The target was an ABC transporter domain-containing protein, from a family that binds and hydrolyses ATP. The site on it combined a hydrophobic helical surface with an adjoining loop of aromatic and acidic residues, bordered by charged side chains.

Target sequence: MLEIRGLRKKYGNFQALDGLDLEIPKGELFGFVGPNGAGKTTTLKIVAGLLAPDEGEVRIDGVDAVRNNKALREKIGYVPDFFGVYDNLKVSEYMEFFASCYGIEGLMARKRCGLLLEQVKLEDKAEFFVDGLSRGMKQRLCLARALIHEPDLLILDEPASGLDPRTRVEYTTMLKELREQGKTLMVSSHMLSELSELCTSIGIIEQGRMVLQGSMSQIFERVNSSNPLLISIFSNKEKALAILKSHPCVQTISVKEDEIKVGFIGDRQDEAMLLQQMIDADVMISGFMREKGSLETLFMQITGHEGEKAVLKHENESGL

The starting design was a 64-residue minibinder: MLTDEELAELKQRFLDADDQMILIHDEPRLPNGELTPDAKRRMEKYRKIFNSLFEIYREDQKLR

Here is the predicted structure of the unmutated complex.
Amino acid sequence: MLEIRGLRKKYGNFQALDGLDLEIPKGELFGFVGPNGAGKTTTLKIVAGLLAPDEGEVRIDGVDAVRNNKALREKIGYVPDFFGVYDNLKVSEYMEFFASCYGIEGLMARKRCGLLLEQVKLEDKAEFFVDGLSRGMKQRLCLARALIHEPDLLILDEPASGLDPRTRVEYTTMLKELREQGKTLMVSSHMLSELSELCTSIGIIEQGRMVLQGSMSQIFERVNSSNPLLISIFSNKEKALAILKSHPCVQTISVKEDEIKVGFIGDRQDEAMLLQQMIDADVMISGFMREKGSLETLFMQITGHEGEKAVLKHENESGL
Amino acid sequence: MLTDEELAELKQRFLDADDQMILIHDEPRLPNGELTPDAKRRMEKYRKIFNSLFEIYREDQKLR
């Protein structure tokens, strides 16, 4: 669906994009994550055709998007982080005017716009003034507008920003439904927590470059495999500690009552072998799992925002 | 009443104004978070263009 290779963009002395590479397969809901100023909005605007890149290539379904900007704009729905100011304009007038901009007129426009308003749950607001809508309602209206011309690729810049939790869930549910209908979506955010339940894959950008890209399952596997191993011991705790202290994959050991938290650098096969070794030594185990990680922690480590101290190998007796 | 070509040009000018407002919104801000005076003036210019074009469109639709 979308291919970006070596994308560069400079504003004066500021290199906003510095060789960005990105691929989004058809039918994905891709999360584009990074701190403010990392290059997210610049990338979205280039894909949407509002900005020209200095260097690099953008392809949509194999077609050069830079060379064919006008034609490809009909295949793209863009929801910017900015909602315009529209004096004395009703929701129905707003929708029908933008439908007219895409050559959809008369009864066909009324039917199309009515269905779209229903899809974004704004059908009861058709006669309301656009300026009177809440932020969440304006965001849903902007989504409805972006769908008028039936785009294959939707690009959304910070779409959940400033929404209360209930409104955010309603909006992200609409985005999931669009993907299930066959649409491809690219959603930017500076908050990874907004995207973790929504997206099928993510890419992390910093200083104009892609730092990490992968499916959500691949990213969760990486996060969890780097987290401590939690071992709950029913009996023979001293044998368990002896095994852990001598194990080459064990970095740190922290003990609290019947639970041992282990810094373990082994893979899943190493985990299974450790478990078998403990069982063979008559350690009675009631729990053996990796601590569930958060994508927020991974994001902070990758972007250099160190809010978390490294876990080091050490002994820590919980019972004094 | 506008010709088909005139109406298409009107709609394109409208879309161009909307695009410009998006671009201006993301320009560098003053330390207090506000747009520069020049950016505010250009934003107001395009807001006026947008609303004027819509009024022309609304009046044309009354004739059809």

All structures and effects on binding were computed, with no experimental measurement.

The binder used two helices. On the first, Phe14 and Leu15 covered the target's Phe97, Phe98 and Cys101, Asp18 paired with target Arg145, and Met21, Ile22 and His25 gathered around target Pro80 and Phe82. The second followed the target loop from Val85 to Leu89 and also reached Phe97. Each variant was made from the best design so far, the parent, and compared with it.

The first variant, H25F with N51R, left computed binding about level. On the first helix, Phe25 kept the histidine's contact with target Phe82 and also touched Asp81. On the second, Arg51 exchanged the asparagine's hydrogen bonds to target Asp87 for a salt bridge. One polar interaction may simply have stood in for another, and the starting design remained the parent.

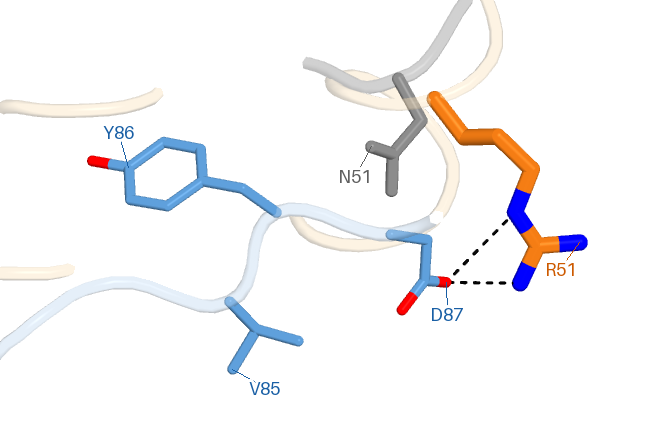
N51R beside target Val85, Tyr86 and Asp87, with the old side chain in gray, the new one in orange and target residues in blue. Only one of the repeated predictions is pictured each time, with dashes for its possible hydrogen bonds; the text follows the consensus of the predictions, so the two can differ.

D18E with F50W outperformed the parent in silico. Glu18, longer by a methylene, preserved the hydrogen bond to target Tyr86 and the salt bridge to Arg145. From the second helix, Trp50 lay against the same tyrosine as the phenylalanine had, but extended to target Gly84. Elsewhere, binder His25 gained a hydrogen bond to the backbone of target Asp81, while binder Arg47 lost its salt bridge to target Asp87. The longer acid or the broader ring could have improved the fit, and both were carried forward.

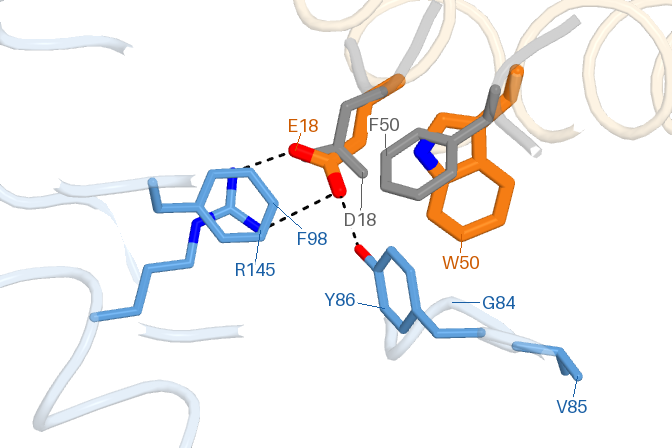
D18E and F50W with target Gly84, Val85, Tyr86, Phe98 and Arg145.

Predicted affinity hardly moved with M21Q and H25Y. Gln21 rested against target Phe82 as the methionine had. Tyr25 touched target Asp81 and Phe82 but lacked the histidine's backbone hydrogen bond, while the second helix recovered polar contacts with target Asp87. These small shifts may have cancelled, and neither replacement was kept.

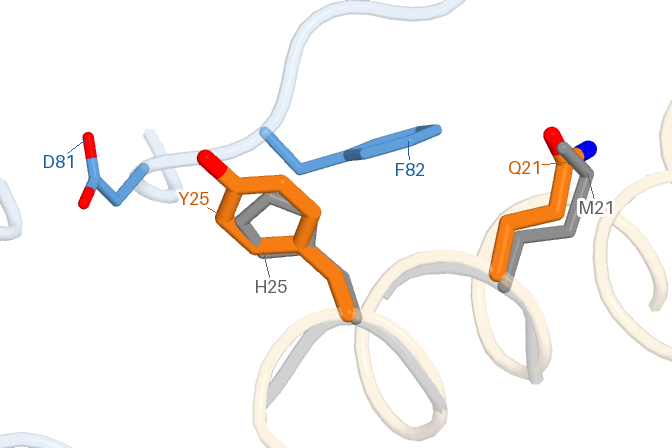
M21Q and H25Y next to target Asp81 and Phe82.

With K11L and M43I, computed binding went down. Lys11, on the first helix, had hydrogen-bonded to target Ser100 and formed a salt bridge with Glu105. Leucine still lay against the target helix but could supply neither polar interaction. On the second helix, Met43 had only grazed target Phe82, and isoleucine made no lasting contact. Loss of the lysine's charged tip seemed the likelier cause, although the two replacements were not tested apart.

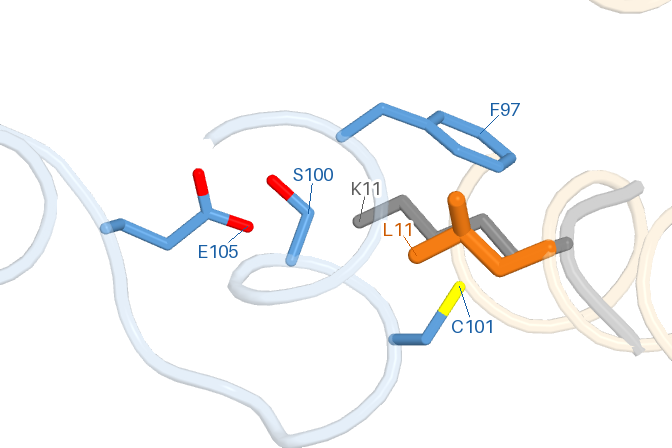
K11L among target Phe97, Ser100, Cys101 and Glu105.

The variant carrying I22A and L23W was expected to be a weaker binder than the parent. Ile22 had spanned target Leu50, Pro80 and Phe82, of which alanine reached only Phe82. Trp23 retained the leucine's contact with target Lys45 and added Leu51, but nearby binder Asp19 lost its salt bridge to target Arg73. Extra bulk at position 23 apparently could not make up for leaving the neighbouring hydrophobic surface uncovered.

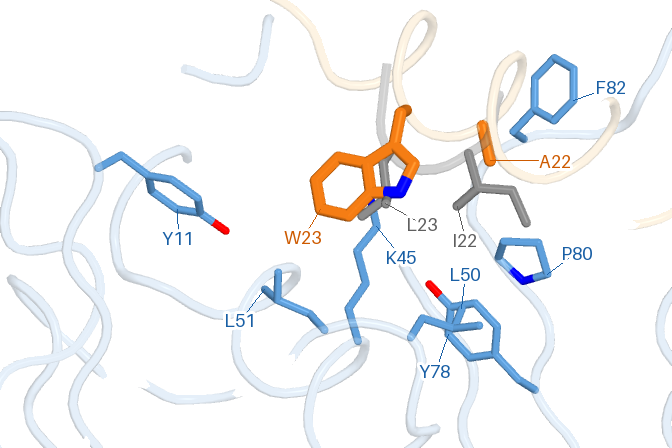
I22A and L23W with target residues including Lys45, Leu50, Leu51, Pro80 and Phe82.

Predicted affinity fell with E18F and L23E. Phe18 leaned against target Arg145, but the glutamate's salt bridge to that arginine and its hydrogen bond to target Tyr86 were gone. Glu23 made only glancing contact with target Lys45, where leucine had sat more closely, and formed no salt bridge despite the opposite charges. The result suggested that position 18 was better served by an acid, though the second replacement may have shared the blame.

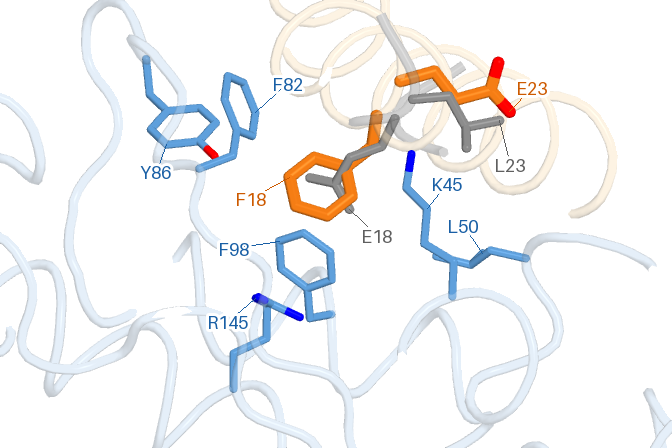
E18F and L23E with target Lys45, Leu50, Phe82, Tyr86, Phe98 and Arg145.

H25L with R47L underperformed the parent in silico by a wide margin. Leu25 stayed against target Phe82 but could not make the histidine's hydrogen bond to the Asp81 backbone. On the second helix, Arg47 had merely brushed target Val85 in this parent, and leucine found no stable partner. These contacts did not explain so large a drop, especially as the M21Q and H25Y variant had lost the same hydrogen bond without penalty. Removing a positive charge near target Asp87, with which the arginine paired in several other models, may have contributed.

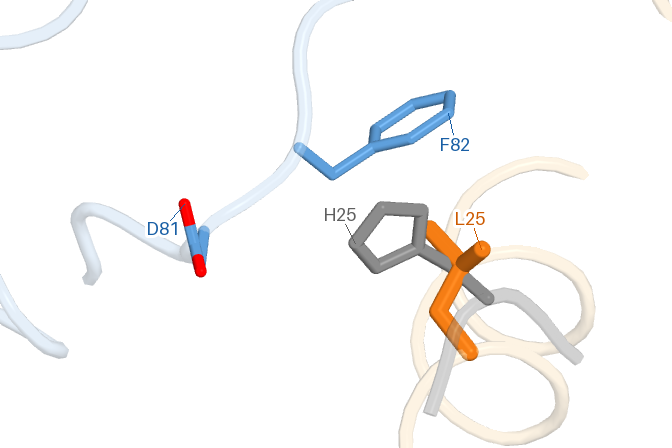
H25L beside target Asp81 and Phe82.

Computed binding went up with F14I and I22W. Like the isoleucine before it, Trp22 touched target Leu50, Pro80 and Phe82, but it also reached Tyr78 and Arg145 and hydrogen-bonded to the Phe82 backbone. Its own backbone bonded to target Lys45. An indole offers both a broad face and an NH donor, which plausibly suited this mixed surface. Ile14 kept the phenylalanine's contact with target Phe97 and gave up Phe98. The contacts pointed to the tryptophan without isolating its effect, and the pair passed into the new parent.

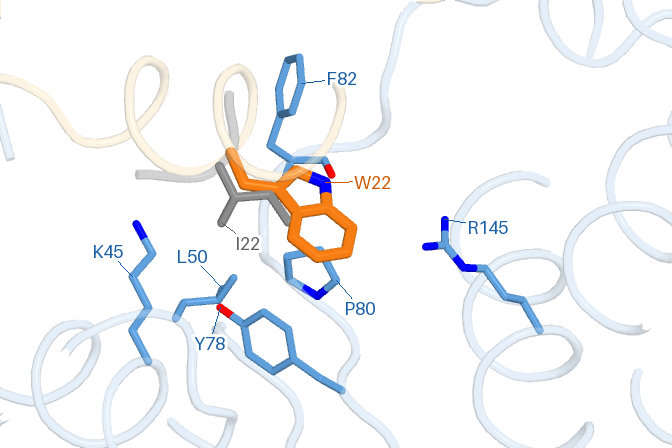
I22W among target Lys45, Leu50, Tyr78, Pro80, Phe82 and Arg145.

Q20E with H25Y performed about as well as that parent in silico. Position 20, on the first helix, made no persistent contact with the target as either glutamine or glutamate. Tyr25 lay against target Phe82 just as the histidine had, so the interface changed little and the parent was retained.

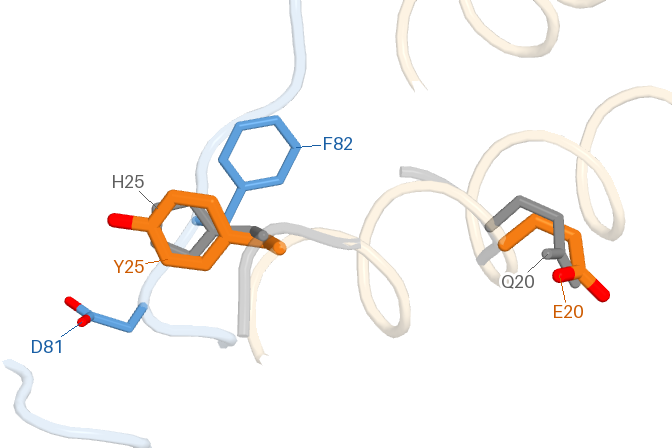
H25Y and Q20E, shown with target Asp81 and Phe82.

Predicted affinity fell steeply with D26L and F54G. In the parent, Asp26 at the end of the first helix had touched target Thr41 and formed a salt bridge with Lys45, although it also sat close to the like charge of target Asp157. Phe54, on the second helix, had bridged target Leu89 and Phe97. The variant could not be placed reliably on the target, so its new contacts were unknown. Leucine removed a charge pair, while glycine removed an aromatic ring and tends to destabilize helices; either could have mattered.

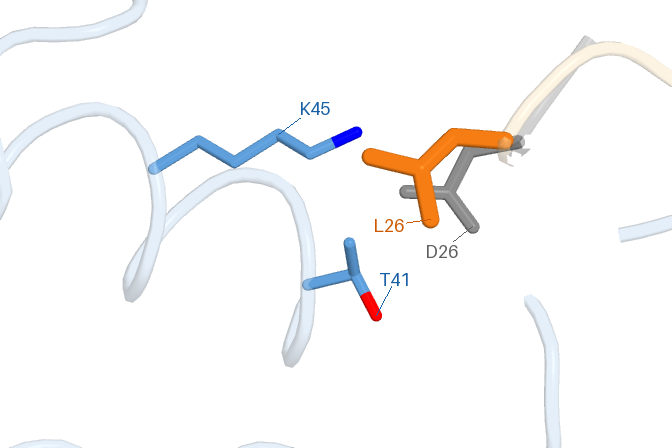
D26L near target Thr41 and Lys45, with the variant superimposed on the parent's pose.

R29K with F54Y made no appreciable difference to computed binding. Position 29 lay in a binder loop, where neither arginine nor lysine engaged the target steadily. Tyr54 covered target Leu89 and Phe97 as the phenylalanine had, suggesting that the ring served the same purpose and the hydroxyl added little. Neither replacement was adopted.

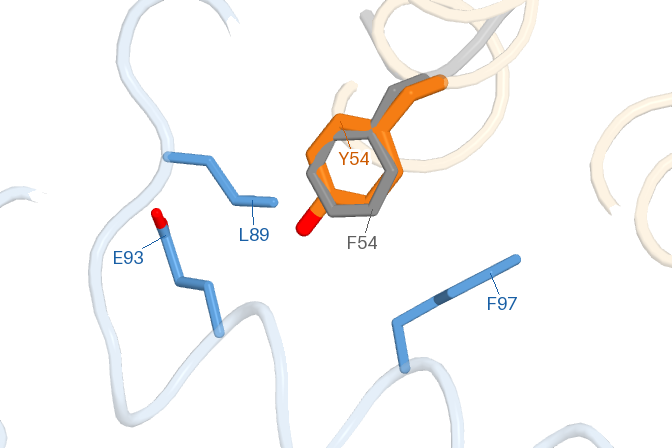
F54Y with target Leu89, Glu93 and Phe97.

The variant combining W22I and D26Y was expected to be a stronger binder, and it became the parent. Returning position 22 to isoleucine reduced its footprint to target Pro80 and Phe82. Tyr26 gave up the aspartate's salt bridge to target Lys45 but settled against Thr41, Pro80, Asp81 and Asp157, hydrogen-bonding to Asp157 and the Asp81 backbone. Binder His25 also regained its bond to that backbone, and binder Met21 its contact with target Phe82. Exchanging a likely repulsion between acids for a hydrogen bond and ring contacts may have outweighed the loss of the indole, though Tyr26 was never tested alongside Trp22.

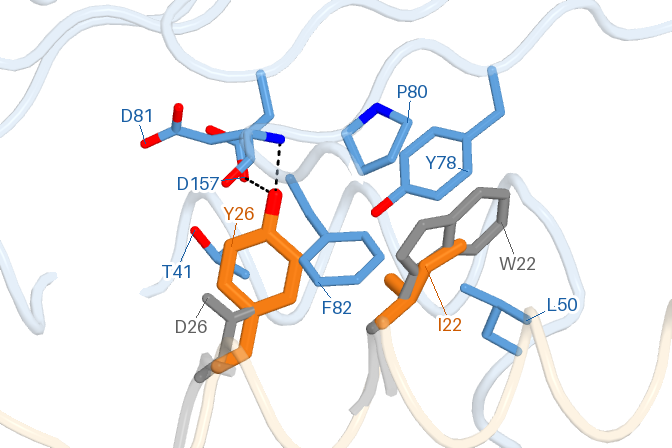
W22I and D26Y with target Thr41, Leu50, Tyr78, Pro80, Asp81, Phe82 and Asp157.

Predicted affinity held roughly steady with I14M and H25Y. Met14 touched target Phe97 as the isoleucine had. Tyr25 preserved the histidine's contacts with target Asp81 and Phe82 and added a hydrogen bond to the Asp81 side chain. The extra bond brought no evident benefit, perhaps because such bonds compete with water, and the parent stayed as it was.

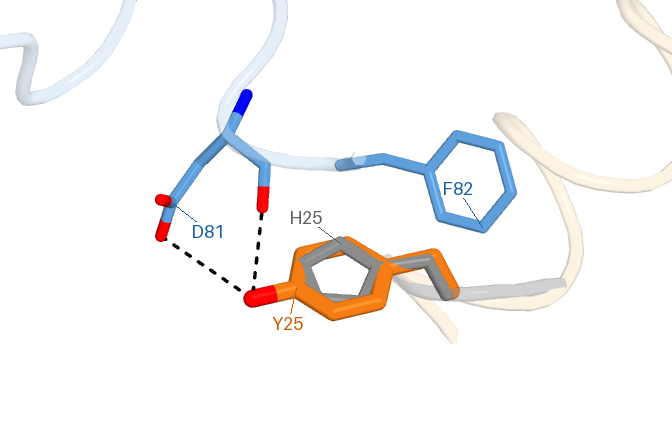
H25Y alongside target Asp81 and Phe82.

N51K with F54K sent computed binding sharply down. Lys51 formed a salt bridge with target Asp87 but lost the asparagine's hydrogen bonds to the backbone of Val85 and Asp87. Lys54 still touched target Leu89 but, unlike the phenylalanine, missed Phe97. Since a positive residue at position 51 had been tolerated in the first variant, putting a charge in place of the ring at 54 seemed the more probable cause.

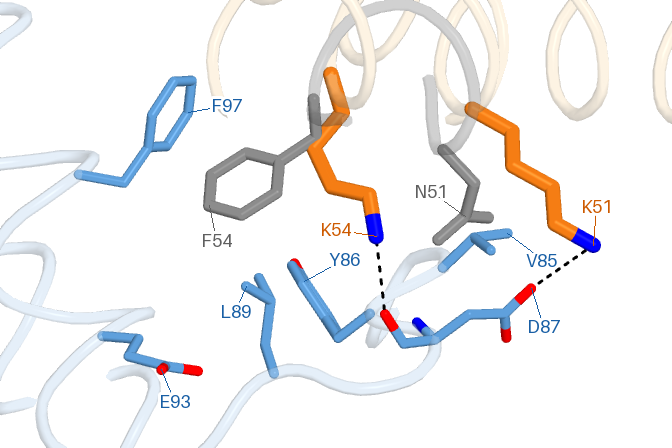
N51K and F54K with target Val85, Tyr86, Asp87, Leu89, Glu93 and Phe97.

I14W with L15A greatly underperformed the parent in silico. Trp14 added target Phe98 to the isoleucine's contact with Phe97, whereas Ala15 lost the leucine's hold on target Phe98 and Cys101. Position 14 had already accommodated phenylalanine, isoleucine and methionine, which made the missing leucine the simpler explanation, although a poor fit of the larger tryptophan could not be excluded.

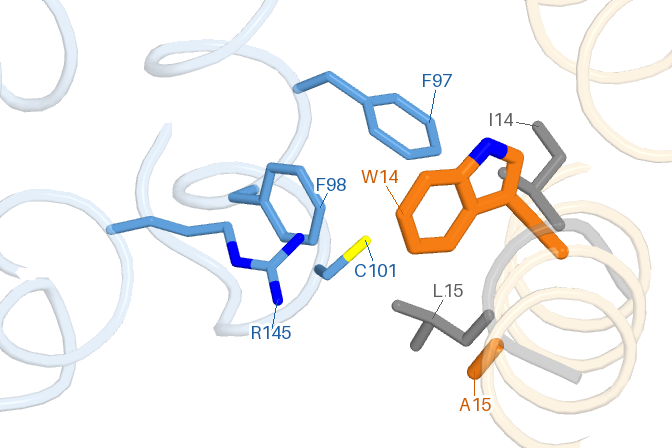
I14W and L15A with target Phe97, Phe98, Cys101 and Arg145.

The best design overall was the variant made with W22I and D26Y. It differed from the start by F14I, D18E, D26Y and F50W, and its predicted binding was far stronger.

Final sequence: MLTDEELAELKQRILDAEDQMILIHYEPRLPNGELTPDAKRRMEKYRKIWNSLFEIYREDQKLR

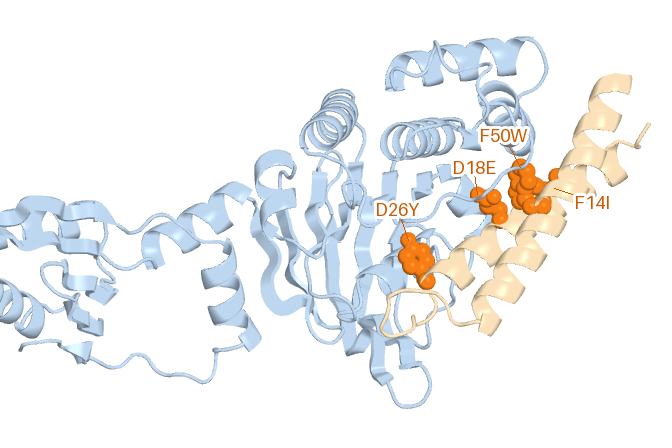
The whole final complex, with the target in pale blue, the binder in pale orange and the side chains that differ from the start as orange spheres.

Because the replacements came in pairs, the preferences of single positions remained inferences. Against the target's hydrophobic patch of Leu89, Phe97, Phe98 and Cys101, the predictions favored leucine at binder position 15 and phenylalanine or tyrosine at 54, with isoleucine or methionine sufficient at 14. Around that patch they favored complementary charges: lysine at 11 for target Glu105, glutamate at 18 for target Arg145 and Tyr86, and probably arginine at 47 for target Asp87. Along the target loop they favored tryptophan at 50 against Tyr86, isoleucine or tryptophan at 22 over Pro80 and Phe82, and histidine or another aromatic residue at 25. With isoleucine at 22, they favored tyrosine at 26, within hydrogen-bonding reach of target Asp81 and Asp157. The changes to avoid, on the same computed evidence, were shrinking binder positions 15, 22 or 54 to very small residues, placing a charge at 54, and substituting hydrophobic side chains for the charged ones at 11, 18 and 47.